Mutational analysis of a minibinder against dethiobiotin synthase

The target is dethiobiotin synthase from Enterobacterales, modeled with this sequence: MLTRVFVTGTDTAVGKTVVSRALLQALSQNGRTAVGYKPVATESKETPDGLRNQDALILQASSSIEVDYQEVNPYPLAGDVIHACSDTLINYNKMTEGLQLLSTKADTVVVEGCGGWKVMMNDQRFYSDWVIQEQLPVIWWSELN

The starting design is a 63-residue minibinder: MEDPEFFFIQRVITNGKAEYFLKMFDKDGNYWRIDPDDLSIAIRVLAEFEFEDDDEEEEEEEQ

Computed backbone of the complex, before any changes:
């Protein structure tokens, strides 16, 4: 059984979130509990409850157990470039702790990336470095014309 | 084949017609290919995927 997976790919009409939501729904239909995790998210918008990212909200709503927004998305960023928007250092240990917490709550955690495979998280590290560190299996979505 | 570590879902559009491919790769580069009719079928294959026989080694602790 797939217990953790990272969803990435090119920016296409279908997109990462469509794949992630479809997977969460299919896992639930198979009788497995599943939650979405988007540890870092750009283009988050201010709401009465704080910054919220639309893709993370979709993952939260598509999870088959109840999870808090902050459990789905610990780093909601307002801008569109992670390393330029991060006034606080994005902490890989906190991303891992969040993944471990969700893994205790559900049979499967579907982790959705932000940007592309090699998006810069800060001046020295890519998102893909964390994915490799955590040894996550990868679903790569692509479209060719 | 060992448990796959990479799952490529690919949509190819030729003359307005879409074809879908699911490719699953293990750590040694061995792979399986399935040509699903649509994205929904590809996702269902992933959701139903069973990793092989990890449980057998965990049951040998008491002998």
């Amino acid at each position: 059984m797939l217990t953790r997976v990272f969803v990435t790919g090119t920016d296409t009409a279908v997109g990462k979130t469509v794949v992630s939501r479809a997977l969460l729904q299919a896992l639930s239909q198979n009788g497995r509990t599943a939650v979405g995790y988007k540890p870092v998210a750009t283009e988050s918008k201010e709401t009465p409850d704080g910054l919220r990212n639309q893709d993370a909200l979709i993952l939260q709503a598509s999870s088959s157990i109840e999870v808090d927004y902050q459990e789905v998305n610990p780093y909601p960023l307002a801008g569109d470039v992670i390393h330029a928007c991060s006034d606080t250092l994005i902490n890989y240990n906190k991303m891992t702790e969040g993944l471990q917490l969700l893994s205790t709550k559900a049979d499967t955690v579907v982790v959705e990336g932000c940007g592309g495979w090699k998006v810069m998280m800060n001046d020295q590290r890519f998102y893909s470095d964390w994915v490799i560190q955590e040894q996550l299996p990868v679903i790569w979505w692509s479209e060719l014309n | 084949m060992e448990d796959p570590e990479f799952f490529f879902i690919q949509r190819v559009i030729t003359n307005g017609k879409a074809e879908y491919f699911l490719k699953m790769f293990d750590k040694d580069g061995n792979y399986w290919r399935i040509d699903p009719d649509d994205l929904s079928i590809a996702i269902r294959v992933l959701a139903e995927f069973e990793f092989e026989d990890d449980d057998e080694e965990e049951e040998e602790e008491e002998q």

The site combines a strand and a helix of the target. The binder's first strand pairs with the target strand through backbone hydrogen bonds running from target Val138 to Leu144. The binder's helix lies against target Ala22, Leu23, Ala26 and Leu27, and also reaches Ile139 and Trp141 on the target strand.

All structures and effects on binding here are computed estimates, untested by experiment. Each step mutates the working design, meaning the best one so far.

Step 1. The predicted effect of p.Ile9Lys is that binding gets much weaker. Ile9, in the binder's first strand, rests against target Ile139 and Trp141 while its backbone bonds to Trp140 and Ser142. The lysine variant cannot be placed reliably on the target, plausibly because this nonpolar patch offers no compensation for burying a charge. Ile9 stays.

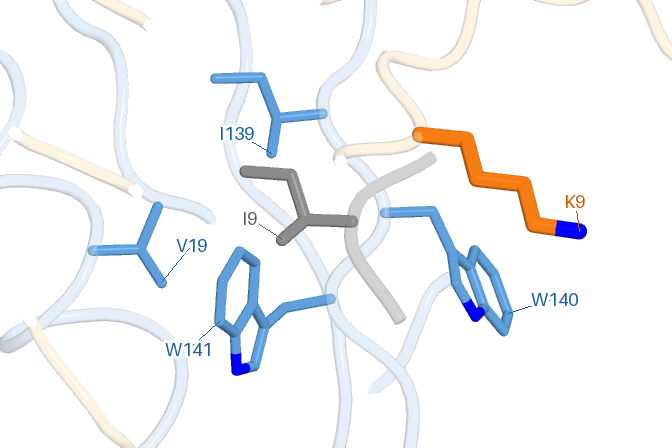
The p.Ile9Lys mutation, with the old side chain in gray, the new one in orange, and target Val19, Ile139, Trp140 and Trp141 in blue. Dashes in these pictures mark polar contacts in a single prediction; some don't hold up in repeat predictions, and the text doesn't count them.

Step 2. With the working design as the baseline, p.Phe51Val leaves predicted affinity about level. Phe51, in a binder loop, touches target Met1 and Leu2, whereas valine finds no lasting partner. The ring's contacts therefore seem to contribute little. The mutation is not kept.

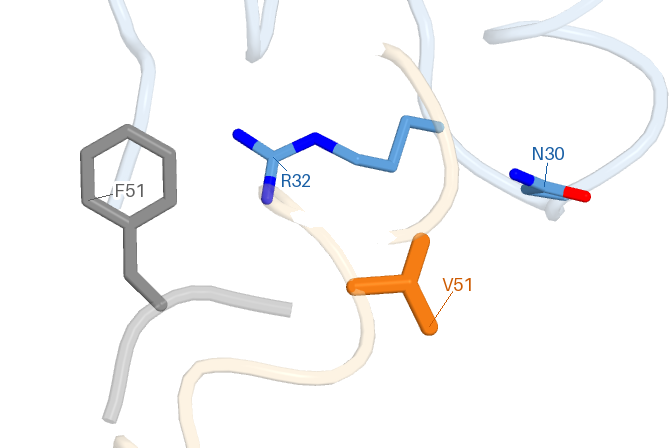
The p.Phe51Val mutation near target Asn30 and Arg32, with the old binder superimposed on the new pose.

Step 3. One would expect the p.Ala47Phe variant to bind about as tightly as the working design. On the binder helix, Ala47 meets target Ala26 and Leu27, while phenylalanine meets Leu2, Leu23 and Leu27. Binder Leu39 also gains target Ala22, and binder Phe51 loses target Met1. These exchanges may cancel, and Ala47 stays.

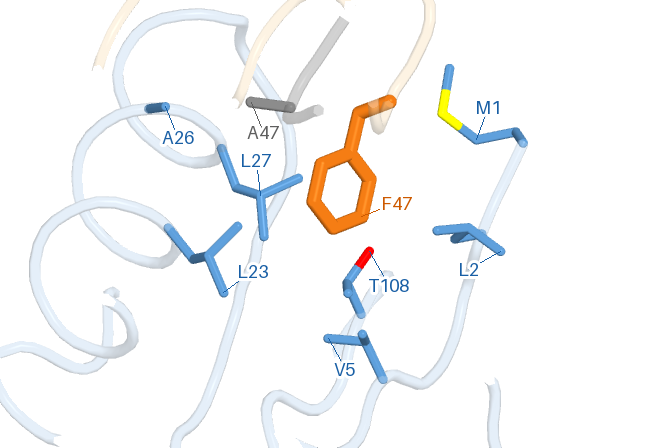
The p.Ala47Phe mutation among target residues including Leu2, Leu23, Ala26 and Leu27.

Step 4. The predicted effect of p.Ile13Phe is that binding gets neither stronger nor weaker. Either residue at this strand position touches target Glu143 and bonds to the backbone of Leu144. The ring adds target Asn145, and binder Phe6 gains target Trp140, but extra contacts need not improve a design. The mutation is set aside.

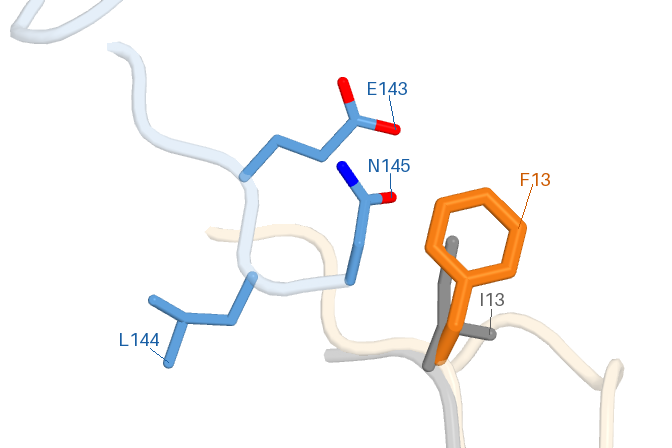
The p.Ile13Phe mutation beside target Glu143, Leu144 and Asn145.

Step 5. Relative to the working design, p.Arg11Ile sharply lowers predicted affinity. Arg11, in the first strand, lies against target Trp141, forms a salt bridge with Glu143, and shares backbone hydrogen bonds with Ser142 and Leu144. Isoleucine lacks both the reach and the charge, which may be why the variant has no dependable modeled position. Arg11 stays.

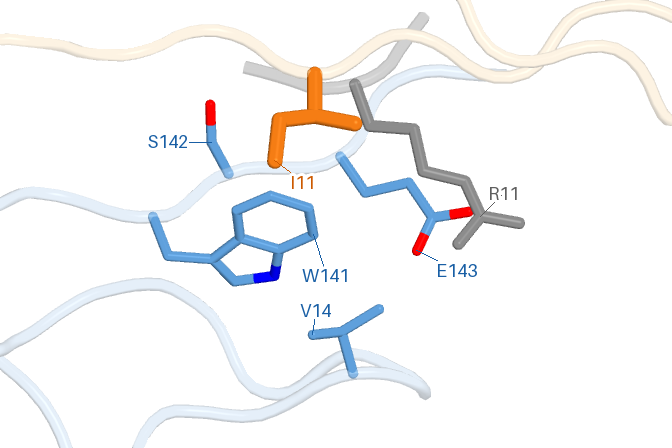
The p.Arg11Ile variant superimposed on the earlier pose, with target Val14, Trp141, Ser142 and Glu143.

Step 6. One would expect the p.Ile43Trp variant to bind more weakly than the working design. Binder Ile43 sits against target Ala22 and Leu23, where the helices meet. With tryptophan, the arrangement of the complex becomes uncertain, perhaps because the indole ring is too bulky for that space. Ile43 stays.

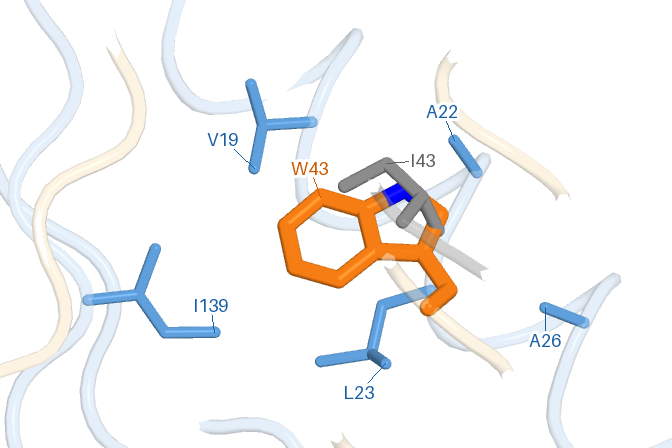
The p.Ile43Trp mutation with target Val19, Ala22, Leu23, Ala26 and Ile139.

Step 7. The predicted effect of p.Ile43Phe together with p.Leu46Glu is that binding gets much weaker. These helix positions originally cover nonpolar surface, Ile43 at target Ala22 and Leu23, and Leu46 at target Ile139. The double variant yields no trustworthy complex. Crowding by the ring, burial of the carboxylate, or both could be responsible, and neither mutation is kept.

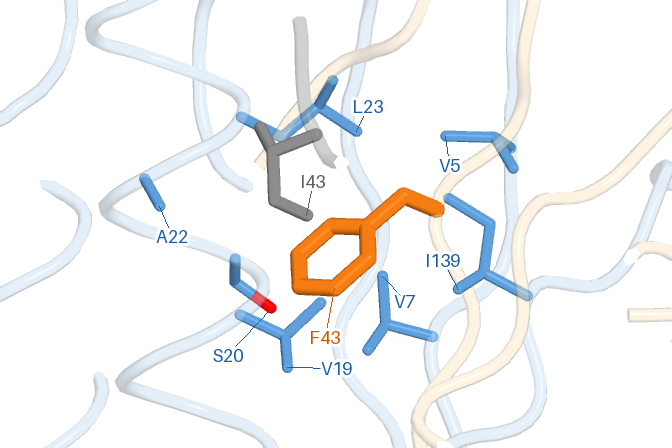
The p.Ile43Phe mutation near target Ala22, Leu23 and Ile139, with the variant superimposed on the earlier pose.

Step 8. Against the working design, p.Ile9Thr greatly lowers computed affinity. Threonine retains the branched shape that suits a strand, but it is smaller and more polar than the isoleucine touching target Ile139 and Trp141. The variant's placement is unreliable. Taken with the lysine result, this suggests a need for nonpolar bulk, and threonine is rejected.

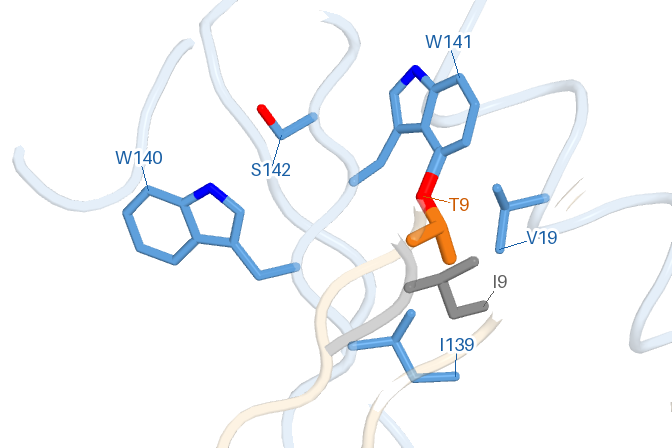
The p.Ile9Thr mutation with target Val19 and Ile139 through Ser142.

Step 9. One would expect the p.Val12Arg variant to bind more tightly than the working design. This strand position touches target Leu144 before and after. Elsewhere, binder Pro4 gains target Val138, and binder Phe6 gains target Trp117 and Trp140. Binder Ile13 loses its backbone bond to target Leu144, and binder Phe51 loses target Met1. Arginine forms no salt bridge with the target, so the benefit may come indirectly from a reseating of the strand. Arg12 is carried forward.

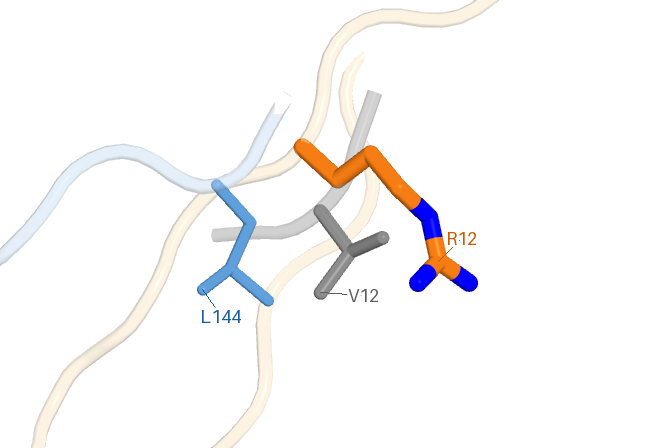
The p.Val12Arg mutation beside target Leu144.

Step 10. The expected effect of p.Leu46Ala is that binding gets much weaker. Leucine reaches from the binder helix to target Ile139, whereas alanine only grazes target Leu2. Binder Pro4 and Phe6 also lose target Val138 and Trp140, respectively, although binder Glu48 gains a hydrogen bond to target Asn30. Shortening the side chain probably leaves a gap in the nonpolar interface. Leu46 stays.

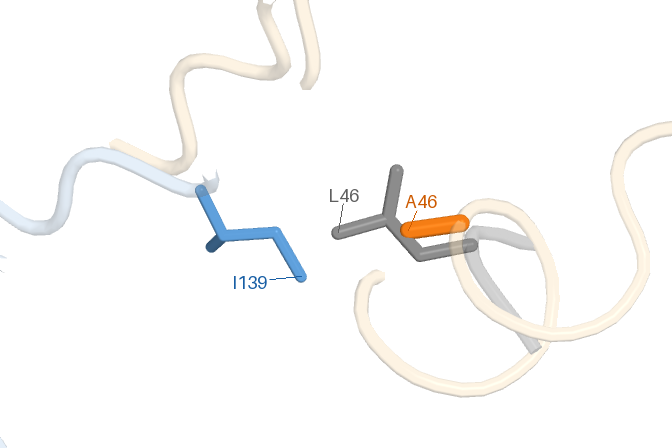
The p.Leu46Ala mutation beside target Ile139.

Step 11. With the working design as the baseline, p.Gln10Asn lowers predicted affinity. Both amides touch target Leu144 from the first strand, and the shorter asparagine adds a hydrogen bond to target Ser142. The contacts do not explain the decline. Gln10 stays.

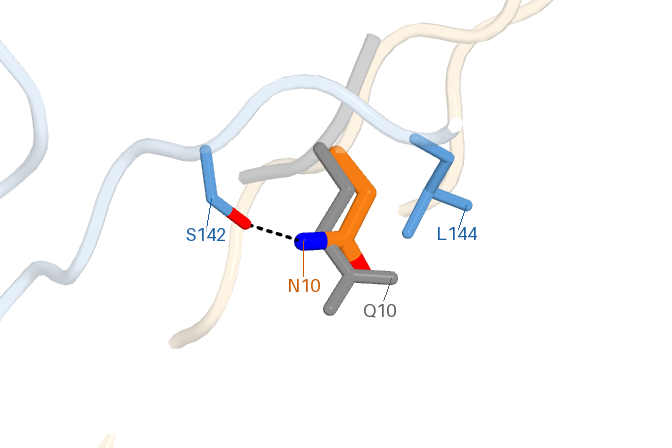
The p.Gln10Asn mutation with target Ser142 and Leu144.

Step 12. One would expect the variant carrying p.Phe7Trp and p.Arg11Asn to bind far more weakly than the working design. In the first strand, Phe7 touches target Ile139 and pairs with the backbone of Val138 and Trp140, while Arg11 engages target Trp141 and Glu143. How the variant sits is uncertain. The lost arginine contacts are a plausible cause, but the larger ring could also contribute. Both mutations are dropped.

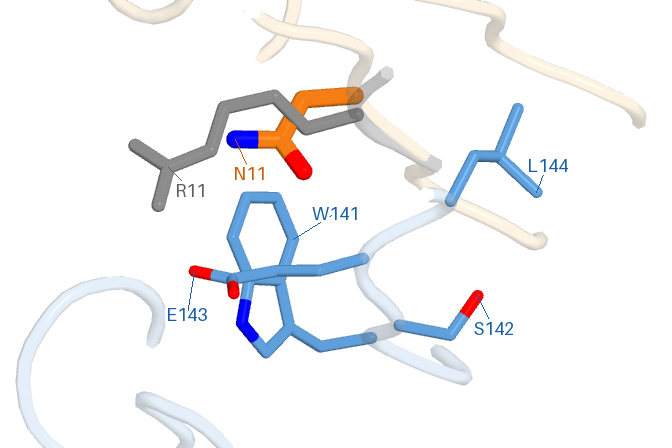
The p.Arg11Asn mutation with target Trp141 through Leu144.

Step 13. The predicted effect of p.Arg11Glu is that binding gets weaker. Glutamate preserves the backbone bonds and the contact with target Trp141, but replaces the salt bridge with a negative charge near target Glu143. Repulsion probably contributes. Charge cannot be the whole explanation at this position, since neutral isoleucine brings a larger decline, albeit in an earlier design. Arg11 stays.

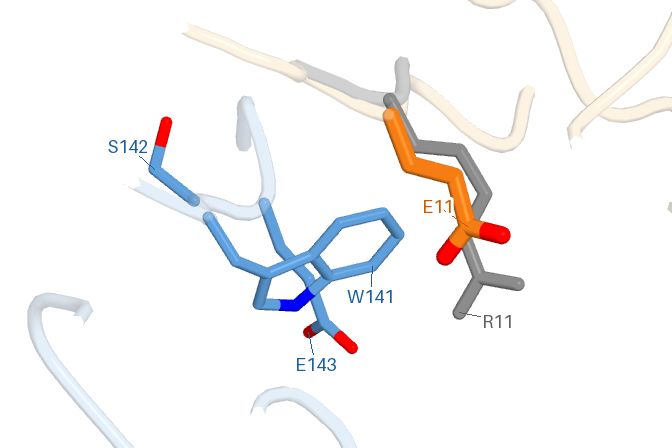
The p.Arg11Glu mutation with target Trp141, Ser142 and Glu143.

Step 14. Relative to the working design, p.Leu39Phe with p.Ala47Ile greatly raises predicted affinity. On the binder helix, Leu39 only brushes target Val18 and Trp141, whereas phenylalanine settles against both and against Val19 and Ala22. Ala47 touches target Leu27 in this background, and isoleucine adds Ala26, Asn30 and a backbone hydrogen bond to Arg32. Fuller packing along the helix is a reasonable explanation, though neither mutation can be credited alone. Both are carried forward.

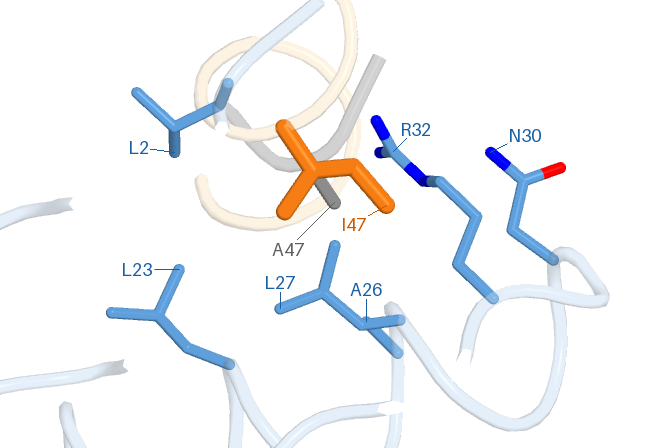
The p.Ala47Ile mutation among target residues including Ala26, Leu27, Asn30 and Arg32.

Step 15. One would expect the variant carrying p.Phe39Val and p.Ile47Leu to bind more weakly than the working design. Valine keeps target Trp141 but loses the ring's contacts with Val18, Val19 and Ala22. Leucine keeps target Ala26 and Leu27 and gains Leu23, but gives up Asn30 and the bond to Arg32. Size at position 39 or shape at position 47 could matter. Phe39 and Ile47 stay.

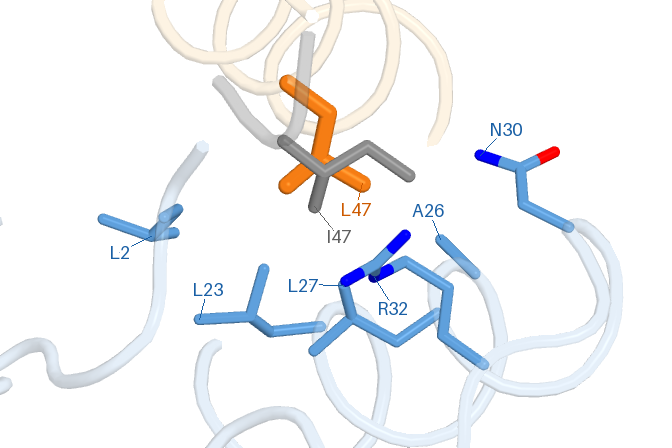
The p.Ile47Leu mutation with target Leu2, Leu23, Ala26, Leu27, Asn30 and Arg32.

Step 16. The expected effect of p.Ile9Leu is that binding gets stronger. Leucine retains the backbone bonds to target Trp140 and Ser142 and the contact with Trp141, but loses those that isoleucine now makes with Val19 and Ile139. Unlike lysine and threonine, it preserves nonpolar bulk. Its branching may fit more comfortably, though the contacts alone do not account for the gain. Leu9 is carried forward.

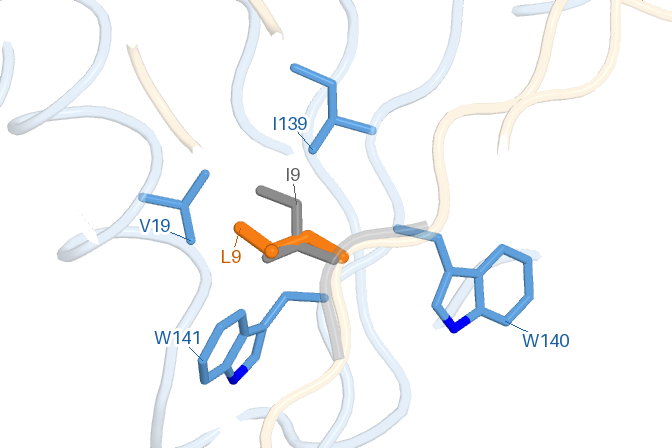
The p.Ile9Leu mutation with target Val19, Ile139, Trp140 and Trp141.

Step 17. Against the working design, p.Glu50Ile sharply lowers computed affinity. Glu50, in a binder loop, scarcely reaches target Met1, while isoleucine meets target Val5, Pro137 and Ile139. Binder Ile47 also gains target Leu23, and binder Phe51 gains target Thr3 and Arg4. These additions suggest a rearrangement but leave the decline unexplained. Glu50 stays.

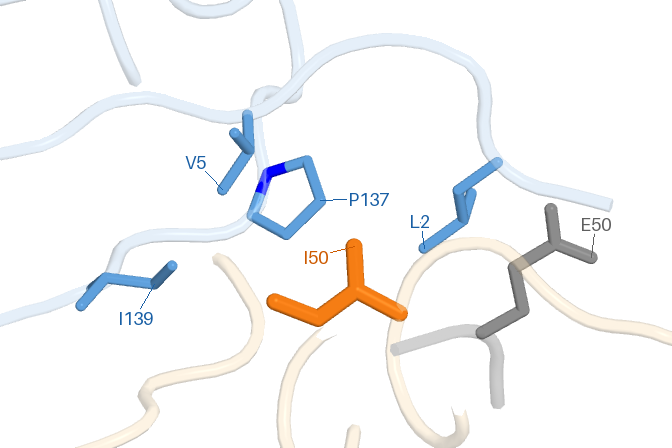
The p.Glu50Ile mutation near target Leu2, Val5, Pro137 and Ile139, with the old binder superimposed on the new pose.

Step 18. One would expect the p.Glu5Leu variant to bind far more weakly than the working design. Glu5, in the loop before the first strand, leans on target Pro137 and bonds to the backbone of Val138. Leucine keeps the bond but loses the proline contact. A polar residue may suit this spot better, although so small a change in contacts hardly explains so large an effect. Glu5 stays.

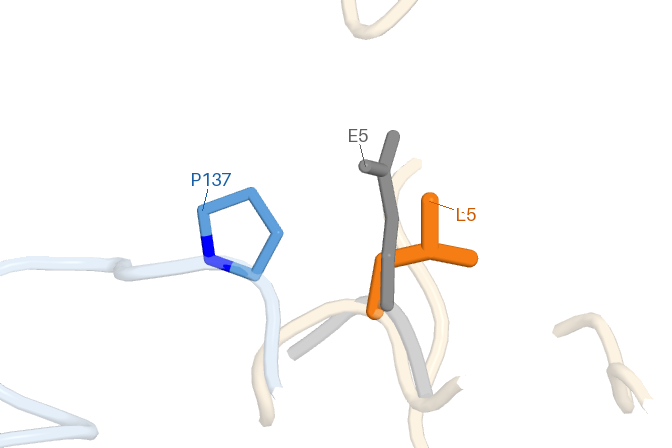
The p.Glu5Leu mutation beside target Pro137.

The best design overall carries p.Ile9Leu, p.Val12Arg, p.Leu39Phe and p.Ala47Ile. Its interface is modeled with confidence, and it is predicted to bind much more tightly than the starting design.

Its sequence is: MEDPEFFFLQRRITNGKAEYFLKMFDKDGNYWRIDPDDFSIAIRVLIEFEFEDDDEEEEEEEQ

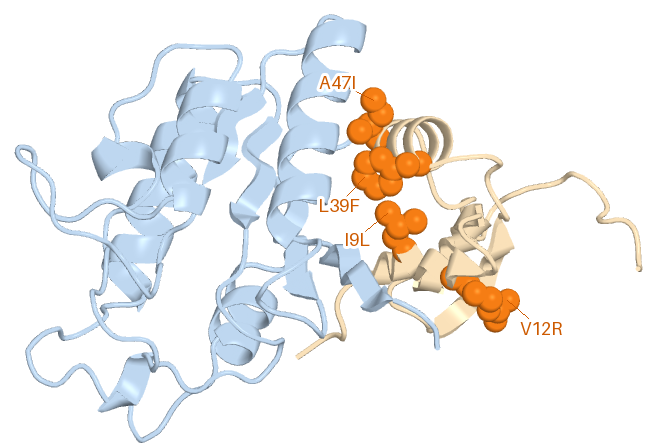
The final complex, with the target in pale blue, the binder in pale orange, and side chains that differ from the start as orange spheres.

For this target, the predictions favor a binder strand paired along target Val138 to Leu144, supported by a helix that covers the adjacent nonpolar surface. On the binder strand, they favor a sizable aliphatic residue at position 9, with leucine the best of those tried, and Arg11 lying along target Trp141 to meet Glu143. They also prefer binder Gln10 and Arg12, for less evident reasons. On the binder helix, they favor Ile43 against target Ala22 and Leu23, Leu46 against target Ile139, and Phe39 and Ile47 together along the target helix.

The predictions argue against a charged or small polar residue at binder position 9, replacement of Arg11, tryptophan at position 43 and truncation at position 46. They also disfavor aliphatic replacements for the loop glutamates at positions 5 and 50, even where the new side chain touches more of the target.